Side-chain recognition between an antibody Fv and a sigma-70 region 2 protein

The target, from an Exiguobacterium RNA polymerase sigma-70 region 2 domain-containing protein: MRTDTELFKQIELKNKQALEALYDRYEKSLYLFLTRMLNDENRVQLTLRQIFQDVWTSPNQYPSIHGYLIKAVKQVRSQREPIH

The starting antibody Fv: VH: QVQLVQSGAEVKKPGSSVKVSCKASGYNFLFYIISWVRQAPGQGLEYLGIINLIIDDINYNEKFKGRVTITADKSTSTAYMELSSLRSEDTAVYYCAREPGFFMRLPKVQDVWGQGTMVTVSS VL: DVVMTQSPLSLPVTLGQPASISCRSSQSVVSDNGKNSLYWFQQRPGQSPRRLIYKASNRVSGVPDRFSGSGSGTDFTLKISRVEAEDVGVYYCMQSFTNSYTFGQGTKLEIK

Structure prediction before any mutation:
């Protein structure tokens, strides 16, 4: 099993299989976290898409998937979500 | 209801181009991959290319690189495949298909294909 | 290009009996995550193709459990435990390991 560092390096080289492996590794945990935070399935799916789209386009921006998650969460919160 | 509806059959002359449309409905177009596959009469399946709408990436079968162009219109949820410099060997049924995206959760993976578009290249 | 070779190309089977279709790739199709980038498709007469198996051994939703896939690396098998009349058609393997996907030649399954 390749390390996250190795996967990010391969994603930098535009290896789609490495992006899929990174997704397989983190999708469930990210989904659970985002579901609790957003409580809106469509917004959860859009946020997951944005995280992995950012990884694909800018794989050097953060050293781990968590940086991409934090970025995506900040972006969603700045869009003035409806209050319960 | 999830569906892909393709444009109608076309008859083309050698040297011309054809553009086949594939309109998606019943799902979020941006979360999936659309692949293009063709089948000549009595022959097997042949991959043309894909458009990955999740990451805005396009890949082509090397055999067709330079002749095939795949695009999408996100506002109408429609994918397009254009094949140029047509030859009689390009006579085939052309299919679009929605691939199960690796960004979607597995228990709801559905296989969805367009109805096919017959393209006939003859003089 | 990765060449996908199917065997047999024609497969007559008695109704209710098992069937087995082989697919061999010219190079390994094992992805970075250890999964095989190998798919099986079915095309019934006069119909669009449909995906049966993804990543060598996983059934697509709605595919009967009499279909199973196995194998790894370069050698893969599709099995039908008990052939039914609706299983008549052509079966294809496909690799997605490279950016230029390739299909096998197809195996025509017929009832004797």
């Amino acid at each position: 099993m390749r390390t996250d560092t190795e996967l990010f390096k391969q994603i930098e080289l535009k290896n789609k299989q490495a992006l899929e492996a990174l997704y397989d590794r983190y999708e469930k945990s990210l989904y659970l976290f985002l579901t609790r935070m957003l409580n809106d399935e469509n917004r959860v799916q859009l946020t997951l898409r944005q995280i992995f789209q950012d990884v694909w386009t800018s794989p050097n921006q953060y050293p781990s998937i968590h940086g991409y998650l934090i970025k995506a969460v900040k972006q969603v919160r700045s869009q003035r979500e409806p209050i319960h | 209801q999830v569906q892909l509806v393709q444009s109608g059959a076309e008859v083309k002359k050698p040297g011309s181009s054809v553009k086949v449309s594939c309109k998606a409905s019943g799902y979020n177009f941006l979360f999936y991959i659309i692949s293009w596959v063709r089948q000549a009469p009595g022959q097997g399946l042949e991959y043309l290319g894909i458009i990955n709408l999740i990451i805005d990436d396009i890949n082509y079968n090397e055999k067709f690189k330079g002749r095939v162009t795949i695009t999408a219109d996100k506002s109408t949820s429609t994918a397009y495949m254009e094949l140029s410099s047509l030859r009689s060997e390009d006579t085939a049924v052309y299919y679009c298909a929605r691939e199960p995206g690796f960004f979607m959760r597995l228990p709801k993976v559905q296989d969805v294909w367009g109805q096919g578009t017959m393209v006939t290249v003859s003089s | 290009d990765v060449v996908m070779t199917q065997s047999p190309l024609s497969l007559p089977v008695t109704l209710g009996q098992p069937a087995s279709i082989s697919c061999r790739s010219s190079q390994s199709v094992v992805s970075d995550n250890g999964k095989n980038s190998l798919y099986w498709f079915q095309q019934r007469p006069g119909q669009s193709p449909r995906r049966l198996i993804y990543k060598a051994s996983n059934r697509v939703s709605g595919v009967p459990d009499r279909f199973s896939g196995s194998g790894s690396g370069t050698d893969f098998t599709l099995k039908i435990s008990r052939v039914e009349a609706e299983d008549v058609g052509v079966y294809y393997c496909m690799q997605s390991f490279t950016n230029s996907y390739t299909f096998g030649q197809g195996t025509k399954l017929e009832i004797k």

The site is largely helical. It offers hydrophobic surface at Leu19, Tyr23, Phe52 and Trp56, an acidic strip of Glu20, Asp24 and Glu27, and positive charges at Arg2, Lys16 and Arg49. Heavy CDR-H1 and CDR-H2 gather around Arg49, CDR-H3 covers Tyr23, and the light chain meets Arg2 and the stretch from Lys16 to Asp24.

All structures and binding outcomes here are computed predictions, not experimental measurements. Binder residues are marked heavy or light and numbered sequentially along each chain; unmarked residues belong to the target. Each step modifies the incumbent, the best design so far, and is compared with it.

1. Heavy Leu30→Thr + light Ser31→Asp is predicted to be neutral, and the start remains the incumbent. Heavy position 30 loses its backbone hydrogen bond to Arg49, and light position 31 leaves Gln17. New contacts, including heavy Asp57 against Lys16, may compensate.

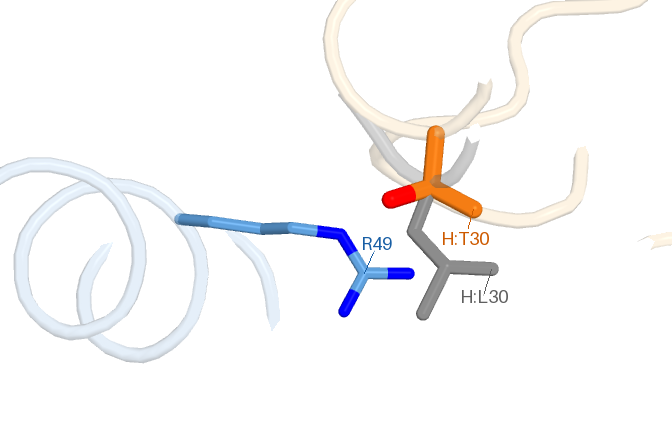
Heavy Leu30→Thr beside Arg49, with the old side chain gray, the new one orange and target residues blue. These views use one predicted model apiece and draw its polar contacts as dashes; the text counts only contacts that most of the models share.

2. With heavy Arg105→Lys + heavy Pro107→Arg, predicted affinity is higher, and both changes are kept. Heavy Lys105 stays against Tyr31, adds a hydrogen bond to it, and pairs with Glu41 instead of Glu27. Heavy Arg107 forms a salt bridge to Asp24 where proline had no stable contact. An extra cation plausibly suits the acidic strip, though neither change is tested alone.

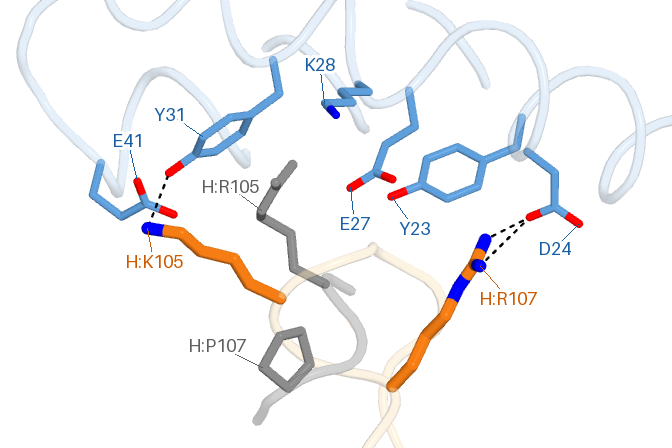
Heavy Arg105→Lys + heavy Pro107→Arg, with Asp24, Glu27, Tyr31 and Glu41.

3. Heavy Asp57→Glu + heavy Phe102→Leu ranks worse and is dropped. The longer acid rests on Trp56 and gives up the salt bridge to Lys16. Leucine holds Tyr23 but lacks the ring's contact with Glu20. Either loss could be responsible.

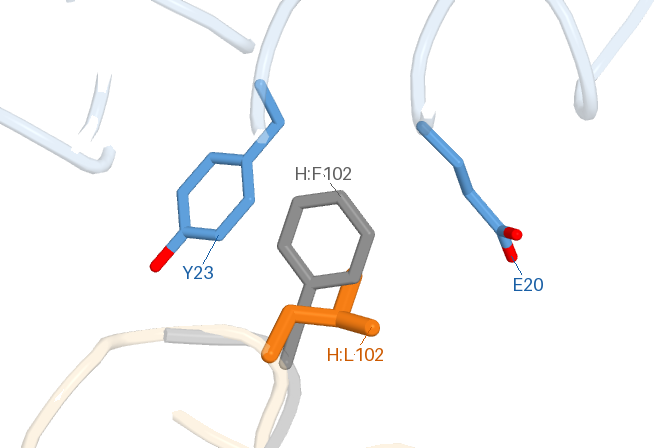
Heavy Phe102→Leu, with Glu20 and Tyr23.

4. Computed binding goes down sharply with heavy Phe103→Glu + light Asn99→Phe, so the incumbent stands. Beforehand, heavy Phe103 lies against Tyr23, Leu48 and Arg49, while light Asn99 only grazes Lys16. The variant cannot be placed reliably, leaving its contacts unknown. A carboxylate in an aromatic ring's niche is a likely, but unproven, cause.

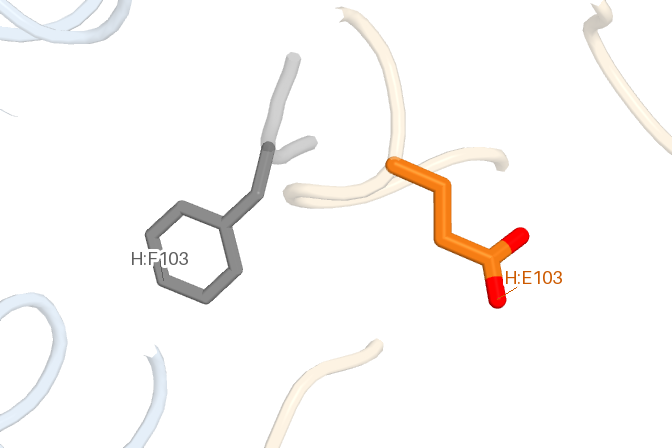
Heavy Phe103→Glu, with the previous binder superimposed on the new pose.

5. Heavy Phe31→Leu is expected to enhance affinity and is carried forward. Leucine touches Gln45, Leu46 and Arg49, just as phenylalanine does, so the contacts do not explain the gain. The smaller side chain may simply fit this helix surface more easily.

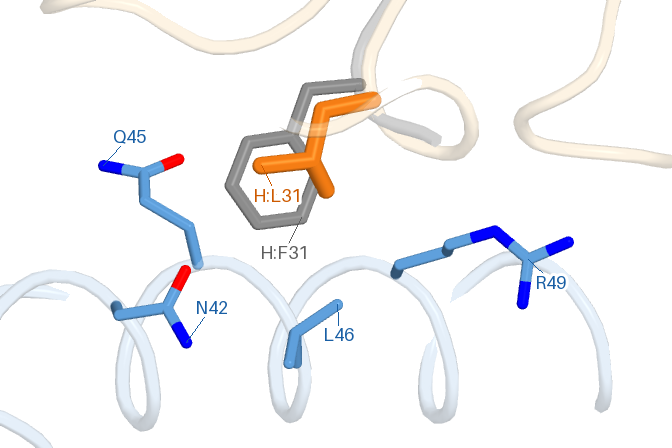
Heavy Phe31→Leu, with Asn42, Gln45, Leu46 and Arg49.

6. For heavy Asp56→Tyr + heavy Phe102→Tyr, predicted affinity is lower, and neither is retained. Heavy Tyr56 lies against Arg49 and Gln53 and hydrogen-bonds to the former, but forfeits aspartate's salt bridge to Arg49 and hydrogen bond to Gln53. Heavy Tyr102 keeps Tyr23 and loses Glu20. Added bulk appears not to repay these losses.

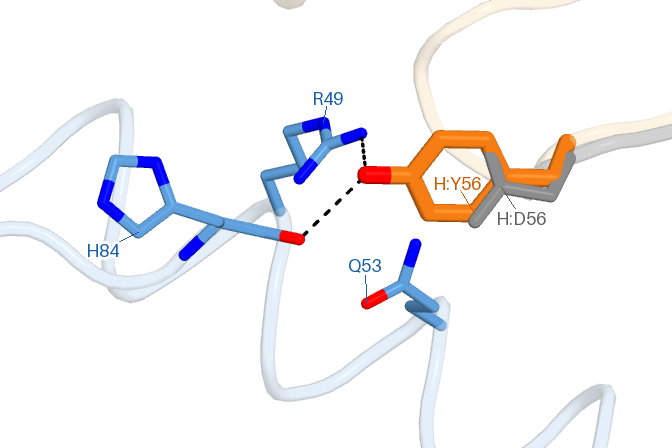
Heavy Asp56→Tyr, with Arg49, Gln53 and His84.

7. Heavy Met104→Arg + heavy Arg107→Glu is predicted to be deleterious and is set aside. Methionine's backbone hydrogen bond to Tyr23 and contact with Glu27 give way to glancing contacts. Heavy position 107 loses both Tyr23 and its salt bridge to Asp24, consistent with repulsion between the new glutamate and the acidic strip.

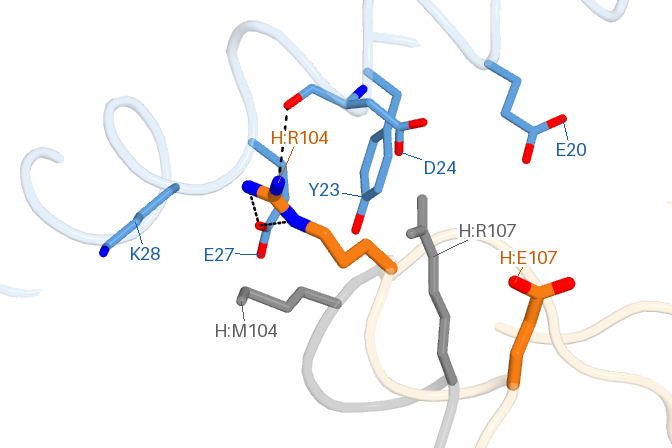
Heavy Met104→Arg + heavy Arg107→Glu, with Glu20, Tyr23, Asp24 and Glu27.

8. Heavy Ile55→Glu + light Asn99→Asp ranks far worse, leaving the incumbent in place. Isoleucine rests on Leu19 and Trp56; glutamate keeps Leu19 and pairs with Lys16 but abandons Trp56. Light position 99 only brushes Lys16 in either form, and heavy Asp56 loses its bridge to Arg49. The new ion pair probably cannot offset the cost of desolvating a charge on hydrophobic surface.

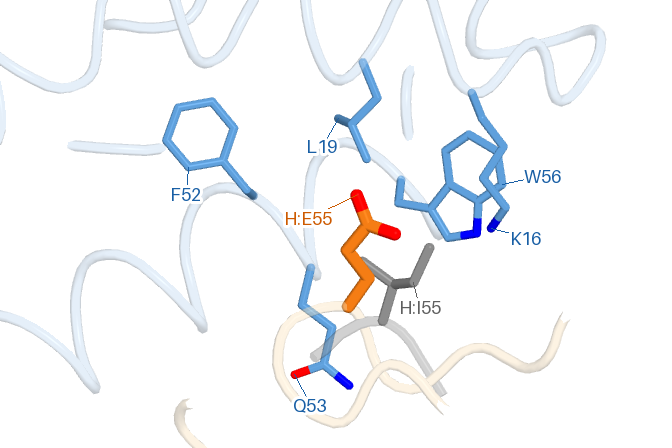
Heavy Ile55→Glu, with Lys16, Leu19, Phe52 and Trp56.

9. Computed binding goes up with heavy Ile54→Asp + heavy Lys105→Arg, which becomes the incumbent. Where isoleucine leans on Arg49, aspartate hydrogen-bonds to it through the backbone and also bonds to Tyr23. Heavy position 105 returns to its starting arginine, keeping Tyr31 and engaging Glu27 by a salt bridge and a backbone hydrogen bond. Both add polar contacts, so the credit cannot be divided.

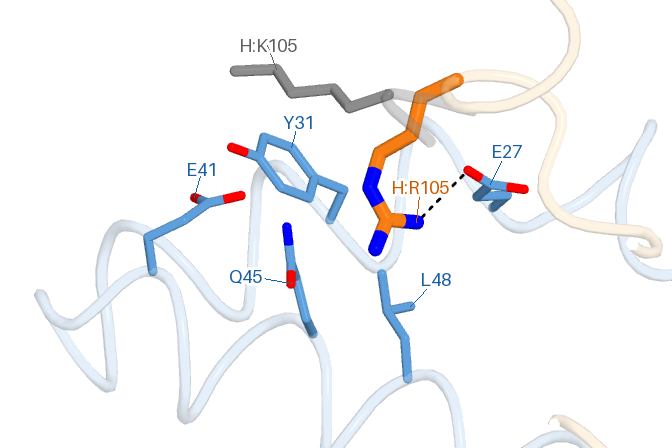
Heavy Lys105→Arg, with Glu27, Tyr31 and Glu41.

10. Heavy Asp57→Gln + light Asn33→Tyr is expected to reduce affinity greatly and is discarded. Neutral glutamine loses the salt bridge to Lys16. Tyrosine spreads over Arg2, Leu7, Gln17, Ala18 and Ala21 but surrenders asparagine's hydrogen bond to Asp24. Broader contact seems a poor exchange for these polar pairings.

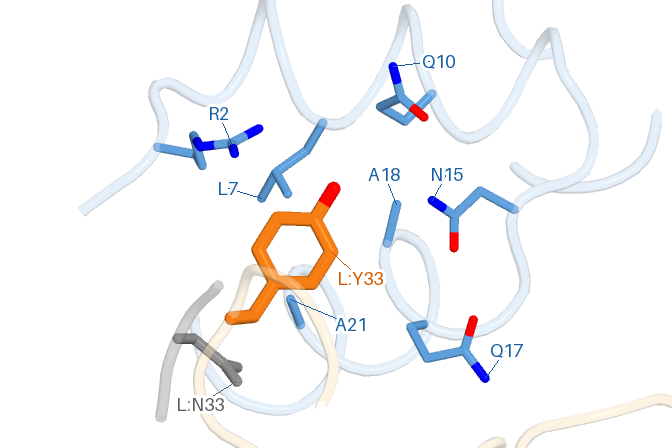
Light Asn33→Tyr, with Arg2, Leu7, Gln17, Ala18 and Ala21.

11. With heavy Met104→Arg alone, predicted affinity is much lower, so methionine stays. Methionine lies against Asp24, with a backbone hydrogen bond to Glu27; arginine forms salt bridges to both. However, heavy Phe103 loses its Glu27 contact, and backbone bonds from heavy Arg105 to Glu27 and heavy Asp54 to Arg49 disappear. Even a complementary charge may cost more than it gains if it unsettles its neighbours.

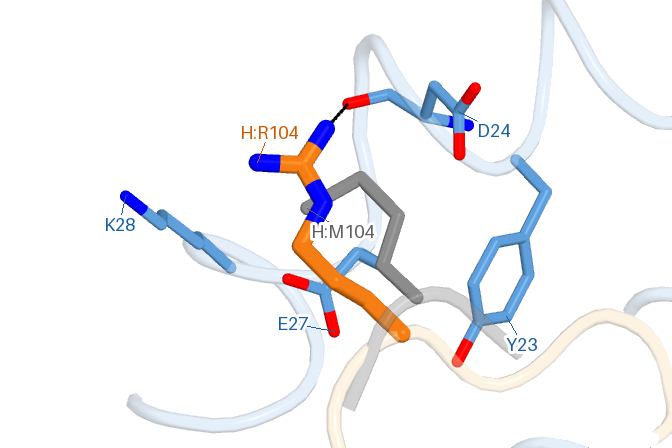
Heavy Met104→Arg, with Tyr23, Asp24, Glu27 and Lys28.

12. Heavy Leu53→Asn is predicted to be strongly deleterious and is not kept. The backbone hydrogen bond to Arg49 survives, so direct contact does not explain the result. Heavy Leu31, heavy Phe102 and heavy Phe103 lose contact with Arg49, Tyr23 and Glu27, respectively, suggesting that leucine helps support the loops.

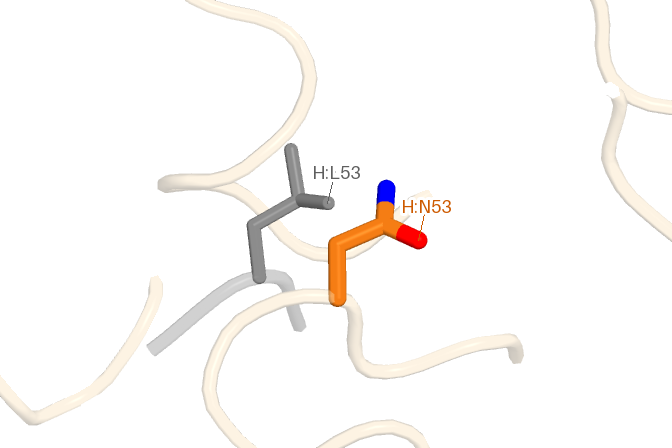
Heavy Leu53→Asn, with no target residue near enough to draw.

13. Computed binding falls steeply for heavy Phe102→Ser + light Phe97→Ser, and both rings are retained. Heavy Phe102 spans Lys16, Leu19, Glu20 and Tyr23, while light Phe97 lies against Gln17 and makes a backbone hydrogen bond to it. Each serine merely skims the target, probably leaving too much of this helix uncovered.

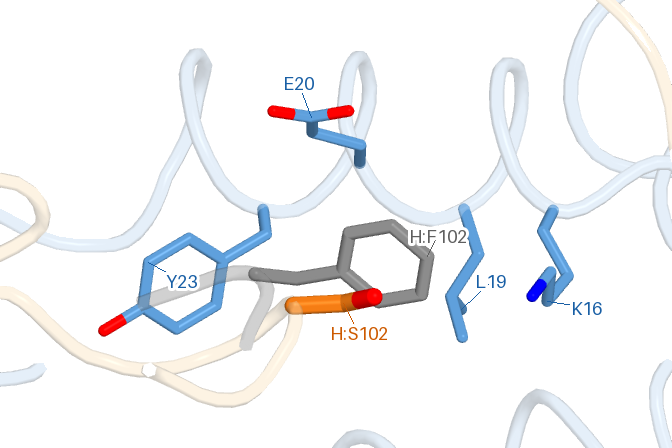
Heavy Phe102→Ser, with Lys16, Leu19, Glu20 and Tyr23.

14. Light Lys35→Asn ranks about the same, and the incumbent is unchanged. A marginal contact with Asp24 becomes a hydrogen bond. That bond may be worth little more than the bonds to water it replaces.

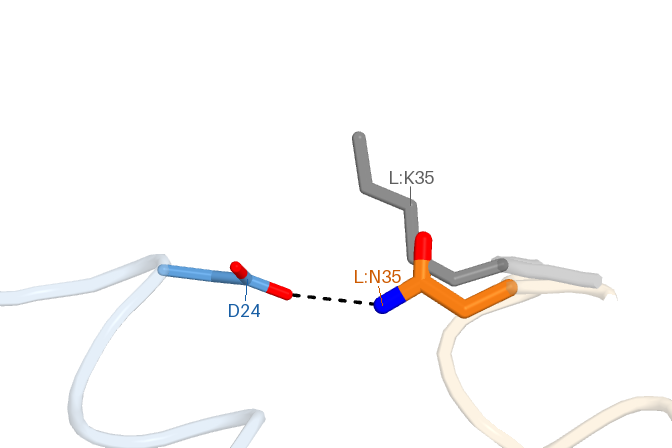
Light Lys35→Asn beside Asp24.

15. Predicted affinity is far lower with heavy Phe102→Val + heavy Met104→Tyr, and the pair is dropped. Valine reaches Leu19 and Tyr23 but no longer Lys16 or Glu20. Tyrosine only brushes Tyr23, lacking methionine's contacts with Asp24 and Glu27. Shape, beyond hydrophobicity, appears to matter in this loop.

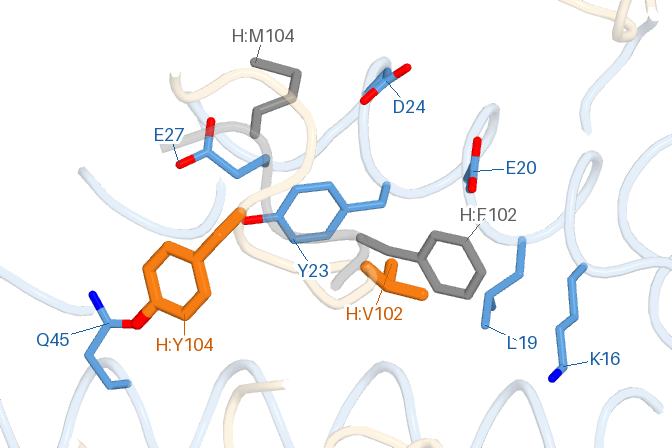
Heavy Phe102→Val + heavy Met104→Tyr, with Leu19, Glu20, Tyr23, Asp24 and Glu27.

16. Heavy Asp54→Ser + heavy Arg107→His is expected to reduce affinity severely and is not adopted. Serine loses the hydrogen bonds to Tyr23 and Arg49. Histidine, shorter and mostly uncharged, finds no lasting partner where arginine bridges Glu20 and Asp24. Either loss could account for the decline.

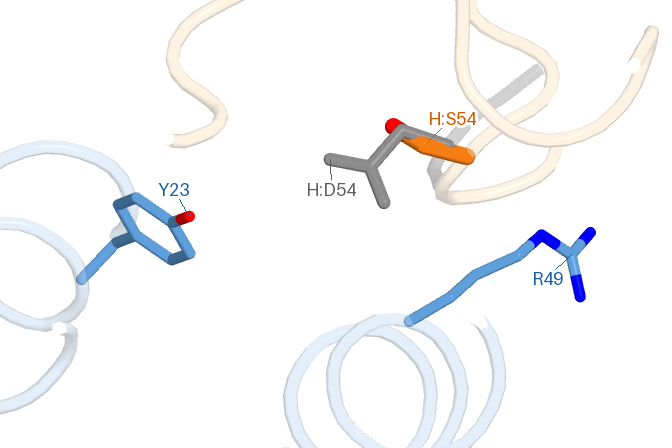
Heavy Asp54→Ser, with Tyr23 and Arg49.

The best design overall comes from step 9 and differs from the start by heavy Phe31→Leu + heavy Ile54→Asp + heavy Pro107→Arg. It ranks far better than the start, and its interface is predicted with confidence.

Its sequence: VH: QVQLVQSGAEVKKPGSSVKVSCKASGYNFLLYIISWVRQAPGQGLEYLGIINLDIDDINYNEKFKGRVTITADKSTSTAYMELSSLRSEDTAVYYCAREPGFFMRLRKVQDVWGQGTMVTVSS VL: DVVMTQSPLSLPVTLGQPASISCRSSQSVVSDNGKNSLYWFQQRPGQSPRRLIYKASNRVSGVPDRFSGSGSGTDFTLKISRVEAEDVGVYYCMQSFTNSYTFGQGTKLEIK

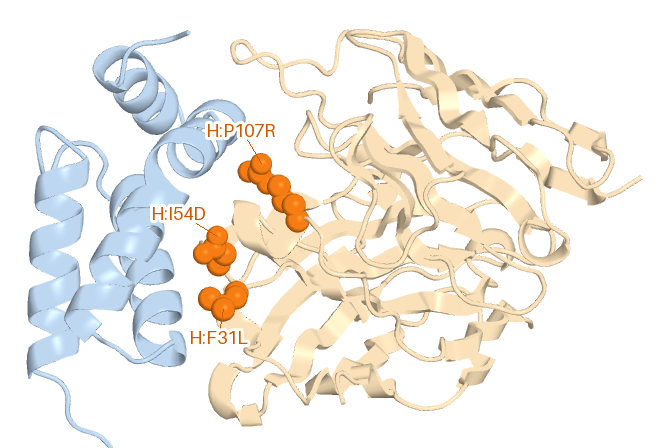
The final complex, with the target pale blue, the binder pale orange and side chains that differ from the start as orange spheres.

Against this target, the predictions favor hydrophobic contacts flanked by well-placed charges. Heavy Phe102 and heavy Phe103 supply rings around Tyr23, heavy Ile55 covers Leu19 and Trp56, and heavy Arg105 and heavy Arg107 meet the acidic strip. Short acids suit CDR-H2: heavy Asp54 bonds to Tyr23, heavy Asp56 pairs with Arg49, and heavy Asp57 with Lys16. Light Phe97 and light Asn33 extend the interface at Gln17 and Asp24. These preferences are inferred from paired changes; single changes directly support leucine at heavy positions 31 and 53 and methionine at heavy 104, while light 35 accepts lysine or asparagine.

The predictions disfavor glutamate at heavy 55, 103 or 107, and every variant replacing heavy Phe102 ranks lower, though always alongside another change. They also disfavor arginine at heavy 104 despite its salt bridges, so a new contact is best judged together with those it displaces.